Side-chain replacements in a minibinder against a DUF2383 protein

The target is a DUF2383 domain-containing protein from Methylococcaceae.

Target sequence: MLNINKIEKLLKNEMAAAETYHQALEKFEEEAQGSEISSLQPIYEEHTEAVSELQEKIQQLGGMPPSGSGLWGSWSEALMGGAKLIGKDAMLNALLAGEKSGLDDYQDAAEDPDVPLEVSDLIKSKFMNSQQENIRVLNRLLQS

Starting binder: SDEARLSVVQGLRELTERDARELAAAGDAEDERDDLVKDVGKVLEALDPRLRAIYAEGMIPRVTRILEAVDPGSESGRRLARRILSRLRRALA

Modelled complex:
Amino acid sequence: MLNINKIEKLLKNEMAAAETYHQALEKFEEEAQGSEISSLQPIYEEHTEAVSELQEKIQQLGGMPPSGSGLWGSWSEALMGGAKLIGKDAMLNALLAGEKSGLDDYQDAAEDPDVPLEVSDLIKSKFMNSQQENIRVLNRLLQS
Amino acid sequence: SDEARLSVVQGLRELTERDARELAAAGDAEDERDDLVKDVGKVLEALDPRLRAIYAEGMIPRVTRILEAVDPGSESGRRLARRILSRLRRALA
């Protein structure tokens, strides 16, 4: 039996990530933080691409892709709305927390035999590698 | 300003309480309850130590009231509230 629910969870994670990076980029643009923008823009684009890919996989499997990111989207929006007040590090740490949580969920899905092989291969060959690199980028920004 | 920073934390606490109350009372929602516990963790990791403490101190009585209000037969709702409380208390230790 195919585990579409686990793929839906991954999609919700990617939607939340895309929303959170979009919010962070808007704040960095307002503050003219060019270095952060150039580092984060490609990561945002990766997440929007992952959303599209996971939506396609769910549809191909006969499921209905969730329309929203779940709870984190709303919570991250509240956090990012006050980012100027709570600091750049809070924004970067929120992005980092999301990447780490998403990577854990990808690892769990990659180990699930009821996740279709095509999806598991995409996770192992692309998504996990991307999130590991994103974590390195965010840690670098937090140190600078 | 300090007032504006505390307002952000107050907003996060209101969202956390709303969602925790809703999911503690929900029937078949274990995936969503797991996500909520993870999301509390993400907030705690994102906030600096001062704001983290303010968030956690304000949330503990709110989640305690949720735990007290949960149907005694609802193991999942009580477990959710206890998992959140554990995260919040750890953040203050």

All structures and binding outcomes here are computed predictions, not measurements.

The first candidate, V8Y/K42V, is predicted to be very helpful. In binder helix 1, V8 touches target G82 and I86; tyrosine also reaches L79 and A83 and hydrogen-bonds to the L79 backbone. In helix 2, V42 keeps the lysine's contacts with target W72 and A97 without bringing a charge to that nonpolar surface. Either replacement could explain the gain, and both go into the current lead.

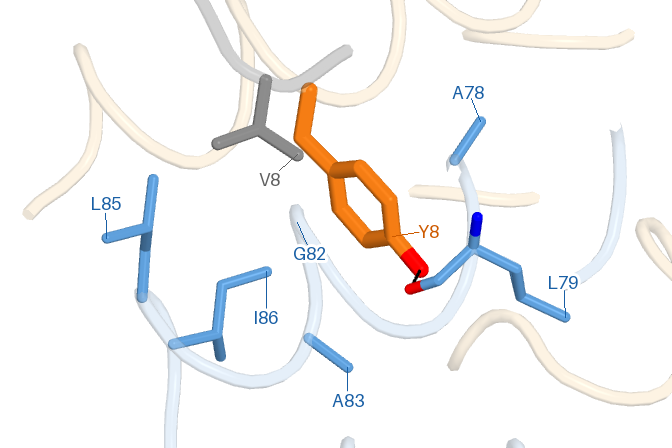
V8Y beside target L79, G82, A83 and I86, with the old side chain gray, the new one orange and target residues blue. Throughout, dashed lines are the polar contacts of just the one model drawn; only those that persist from model to model count as bonds in the text.

L15Y/V43A is predicted to be very harmful. Both binder residues originally rest against target W75. The tyrosine only grazes it, and although A43 stays in contact, binder V40 no longer does. Looser packing around the tryptophan is a likely cause, but the blame cannot be divided between the replacements.

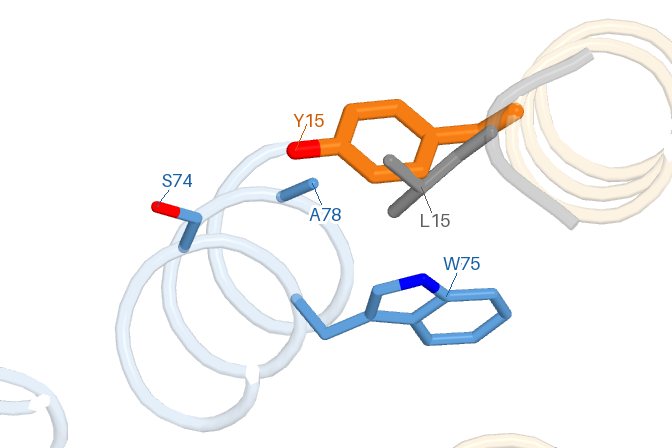
L15Y with target S74, W75 and A78.

E32Q, in helix 2, comes out as harmless, with predicted binding about level. Glutamate and glutamine both just brush target L71, so the charge seems to matter little here. The current lead keeps E32.

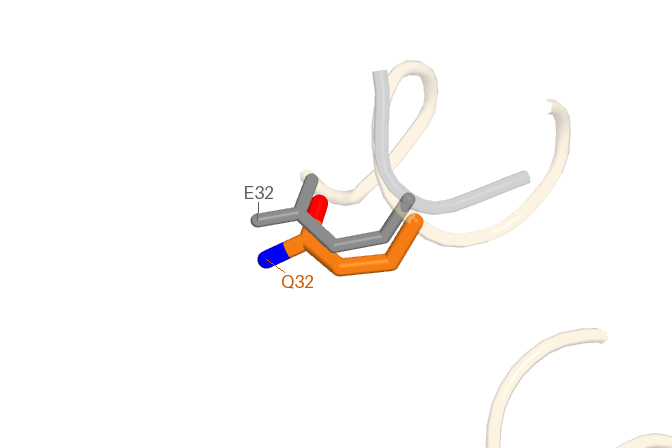
E32Q, with no target residue near enough to draw.

For A46G/L47D, the prediction is very harmful. Binder A46 lies against target L79 in the current lead, while L47, in the following loop, has no stable target contact. The candidate cannot be placed reliably on the target, so its contacts are unknown. Glycine may loosen the helix end, and aspartate may disturb the binder's own packing.

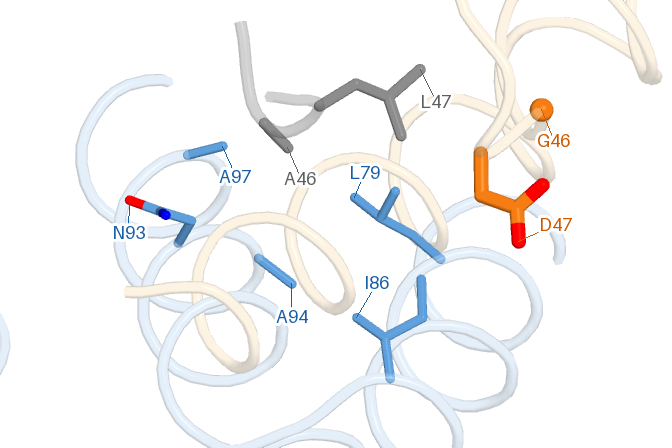
A46G/L47D laid onto the earlier design's pose, near target L79, I86, N93, A94 and A97.

D39E/L51S is predicted to be harmful. In helix 2, E39 keeps the aspartate's contacts with target W72 and W75, reaches L71, and adds hydrogen bonds to W75 and the W72 backbone. In helix 3, S51 loses the leucine's faint touch on target I86. The added contacts do not explain the decline; burying a carboxylate or removing a leucine may cost more than they return.

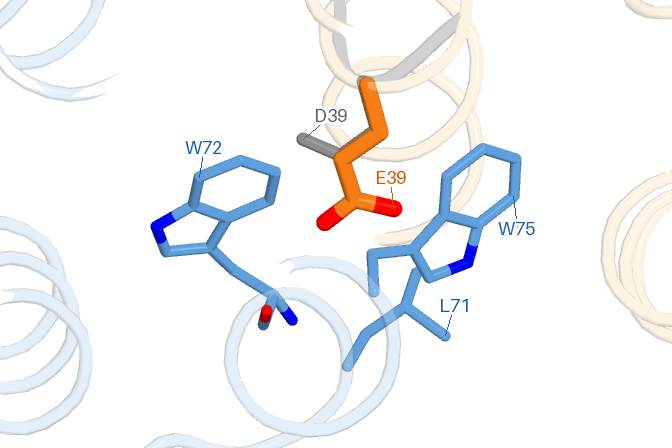
D39E with target L71, W72 and W75.

D39F on its own is predicted to be helpful. Phenylalanine still meets target W72 and W75 and extends to L79. The binder shifts, bringing its A4 and R5 against target L85. An aromatic ring probably suits this patch of tryptophans and leucine better than a carboxylate that must shed water. F39 joins the current lead.

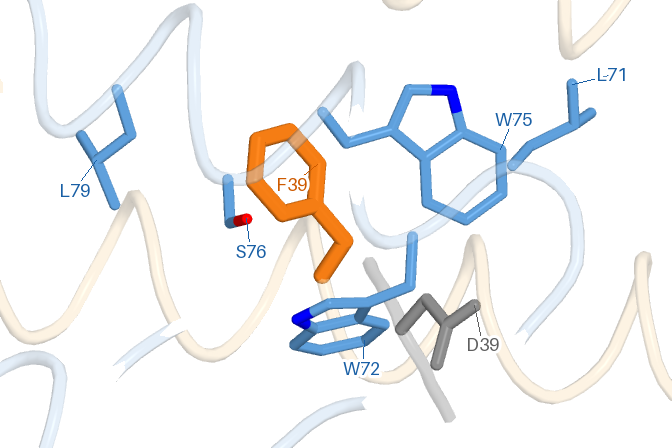
D39F among target L71, W72, W75, S76 and L79.

With F39N/V42K, the predicted effect is very harmful. N39 touches both target tryptophans but falls short of L79. K42 trades the valine's contacts with target A94 and A97 for packing and a hydrogen bond at S101, and binder A4 and R5 leave target L85. The new polar contact appears to be poor compensation for the lost nonpolar ones.

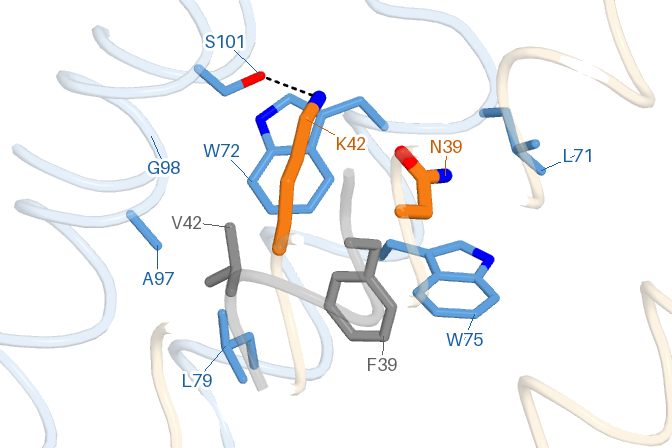
F39N/V42K with target W72, W75, L79, A97 and S101.

The candidate D19V/E45V is expected to be very harmful. In helix 1, D19 hydrogen-bonds to target W75, whereas valine can only lean on the ring. In helix 2, position 45 moves from target A97 to N93. Binder L23 and D31 also lose contact with target W75 and K9, respectively. The missing hydrogen bond is one suspect, and valine's modest helix propensity is another.

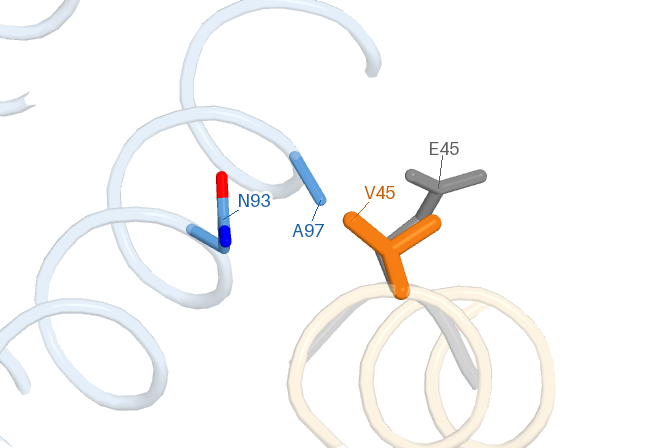
E45V beside target N93 and A97.

D19S/K38V is predicted to be helpful. Serine preserves the hydrogen bond to target W75, drops the charge and settles against the ring. Binder K38 forms a salt bridge with target D105 but sits close to the like-charged target K9; valine gives up both the attraction and the repulsion while staying on W72. Less charge around the tryptophans may be the benefit, though neither replacement is isolated. Both are carried forward.

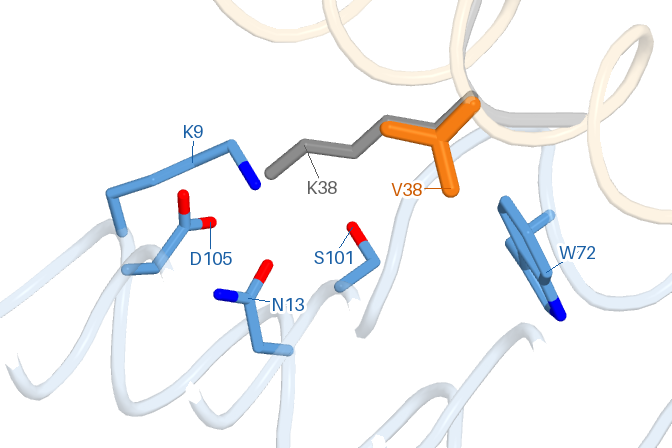
K38V with target K9, N13, W72, S101 and D105.

L36I, in helix 2, is harmful in the prediction. Both isomers contact target W75, so the contacts offer no explanation. Isoleucine branches closer to the backbone, which may fit the helix or the ring less comfortably.

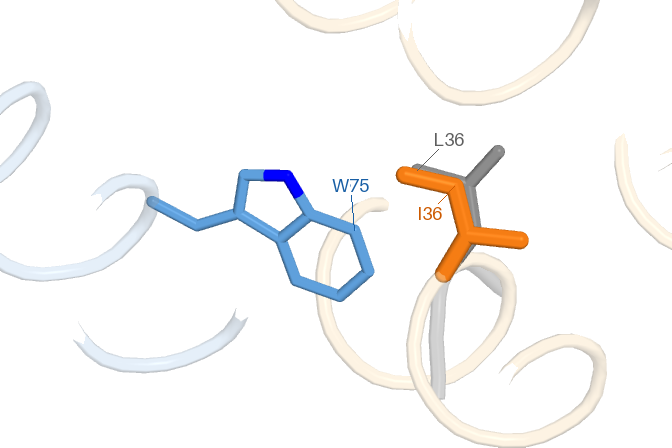
L36I next to target W75.

A46Y is predicted to be very harmful. Alanine sits against target A90 and A94. Tyrosine adds target L79, I86 and M91, plus hydrogen bonds to the L79 and A83 backbones. Meanwhile, binder Y8 loses its packing against target L79, and binder L12 loses both A78 and L79. The large ring seems to win its contacts by crowding out helix 1, which is why a replacement's neighbors deserve checking too.

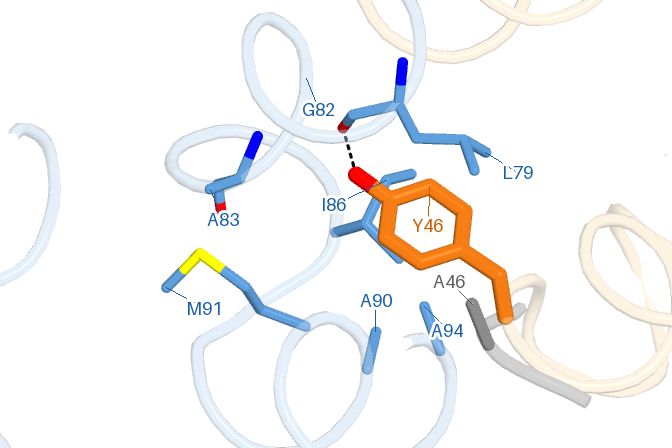
A46Y among target L79, A83, I86, A90, M91 and A94.

The pair S19F/V42P gives a very harmful prediction. In the current lead, S19 hydrogen-bonds to target W75 and V42 covers target A94 and A97. No trustworthy arrangement emerges for the candidate, so any explanation rests on chemistry: the phenylalanine side chain is bulky and cannot make that bond, and proline is likely to distort helix 2.

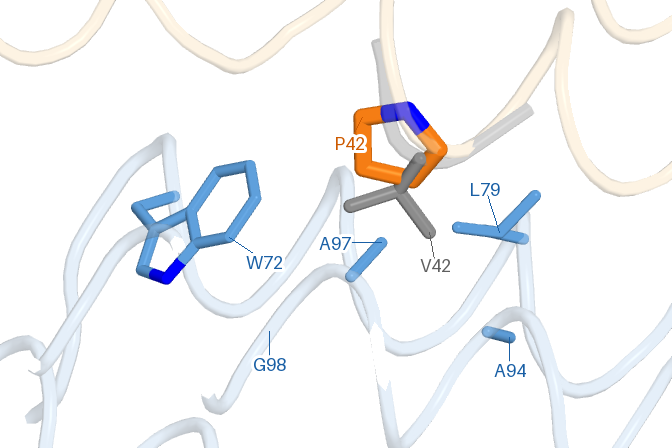
V42P with target W72, L79, A94, A97 and G98.

Y8V/V38K restores two starting residues and is predicted to be harmless, changing little overall. V8 loses the packing and hydrogen bond at target L79 but holds G82, L85 and I86. K38 stays on target W72 and regains the D105 salt bridge. This hints that K42V and D19S mattered more in their respective pairs, although the two reversions could also offset each other. The current lead retains Y8 and V38.

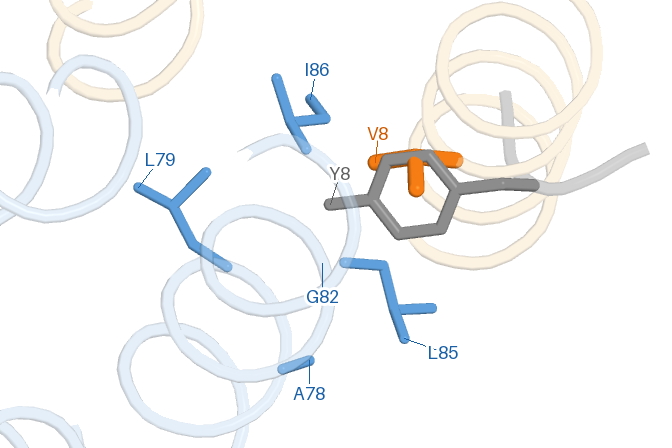
Y8V with target A78, L79, G82, L85 and I86.

F39V/V42N is computed to be very harmful. V39 contacts target W72 and W75 but misses L79, and N42 only skims target A97 and S101 where valine lay against A94 and A97. The binder shifts, and its A4, R5 and Y8 stop packing against target L85. As with F39N/V42K, reduced hydrophobic coverage is a plausible cause.

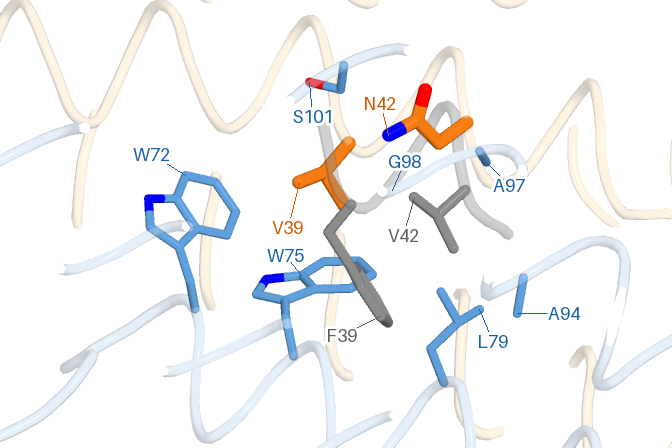
F39V/V42N with target W72, W75, L79, A94, A97 and S101.

The single replacement F39R is predicted to be very harmful. Arginine keeps both target tryptophans but loses L79, and the shifted binder again gives up packing at target L85. Since binder V42 is untouched, the loss traces to position 39. Length alone appears insufficient: of the residues tried there, only phenylalanine spans the tryptophans and the leucine.

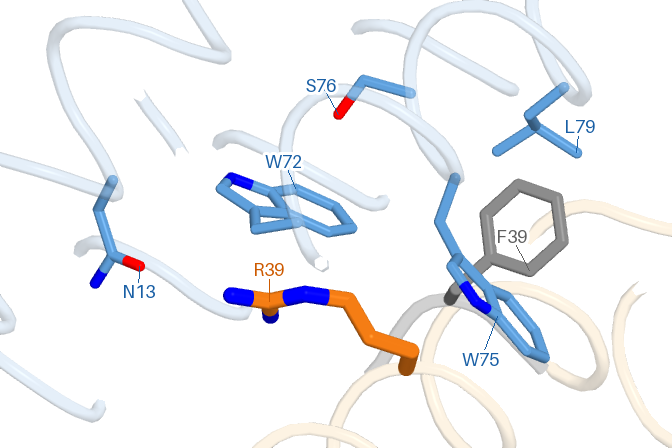
F39R with target N13, W72, W75, S76 and L79.

Y8V/L80F is expected to be harmless, roughly matching the current lead. V8 again loses target L79, while binder V43 picks it up and binder R5 and L51 meet target I86, perhaps compensating. Position 80, in binder helix 4, makes no lasting target contact with either side chain. Neither replacement is kept.

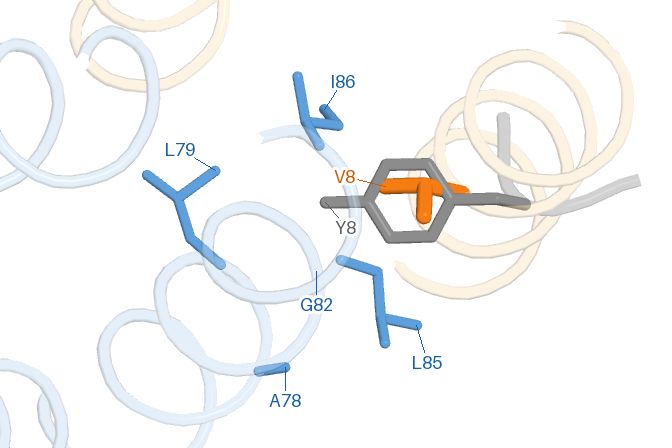
Y8V beside target A78, L79, G82, L85 and I86.

A4Q/L12A, both in helix 1, is predicted to be very harmful. Q4 touches target L85 as alanine does, but A12 no longer reaches target A78 and L79. Losing the leucine's packing is the likelier cause, though the pair does not prove it.

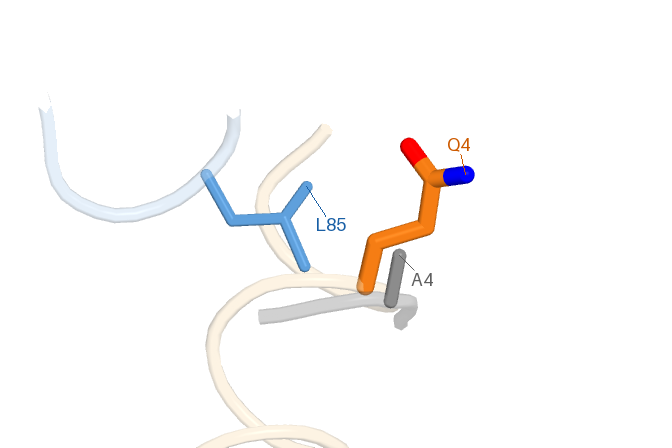
A4Q next to target L85.

The best design overall carries V8Y/D19S/K38V/D39F/K42V. It is predicted to bind far better than the starting binder, and its interface is modelled with confidence.

Final binder: SDEARLSYVQGLRELTERSARELAAAGDAEDERDDLVVFVGVVLEALDPRLRAIYAEGMIPRVTRILEAVDPGSESGRRLARRILSRLRRALA

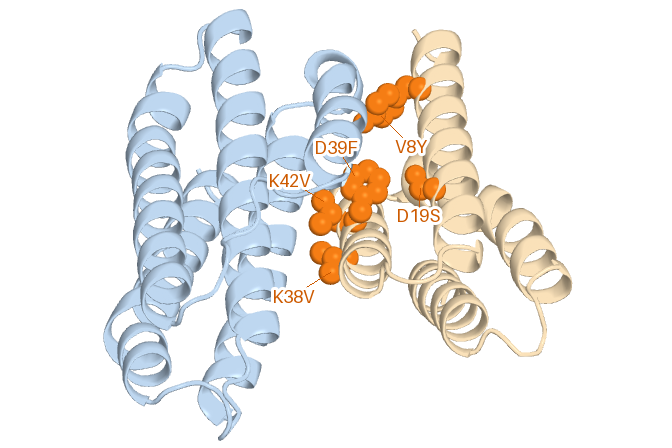
The final complex, with the target pale blue, the binder pale orange and the side chains of V8Y/D19S/K38V/D39F/K42V as orange spheres.

The predictions favor a binder whose first two helices cover target W72, W75 and L79 with mostly nonpolar side chains. The clearest preferences are phenylalanine at binder position 39, which touches all three, and leucine over isoleucine at 36. Paired replacements suggest keeping leucines at 12 and 15, valine at 42 against target A94 and A97, and a small hydrogen-bonding residue such as serine at 19 beside target W75. Alanine is favored at binder position 46. Positions 8 and 38 look more tolerant, accepting tyrosine or valine and valine or lysine, respectively, in the combinations tried. Charge has a place at binder D31 and D35, which form salt bridges with target K12 and K9, though neither was varied.

The predictions disfavor charged or smaller side chains at binder position 39 and a bulky one at 46. With less certainty, they also disfavor polar residues at 42, trimming L12, and putting proline or glycine into helix 2. Extra hydrogen bonds are no sure gain against this target, especially when they displace existing hydrophobic packing.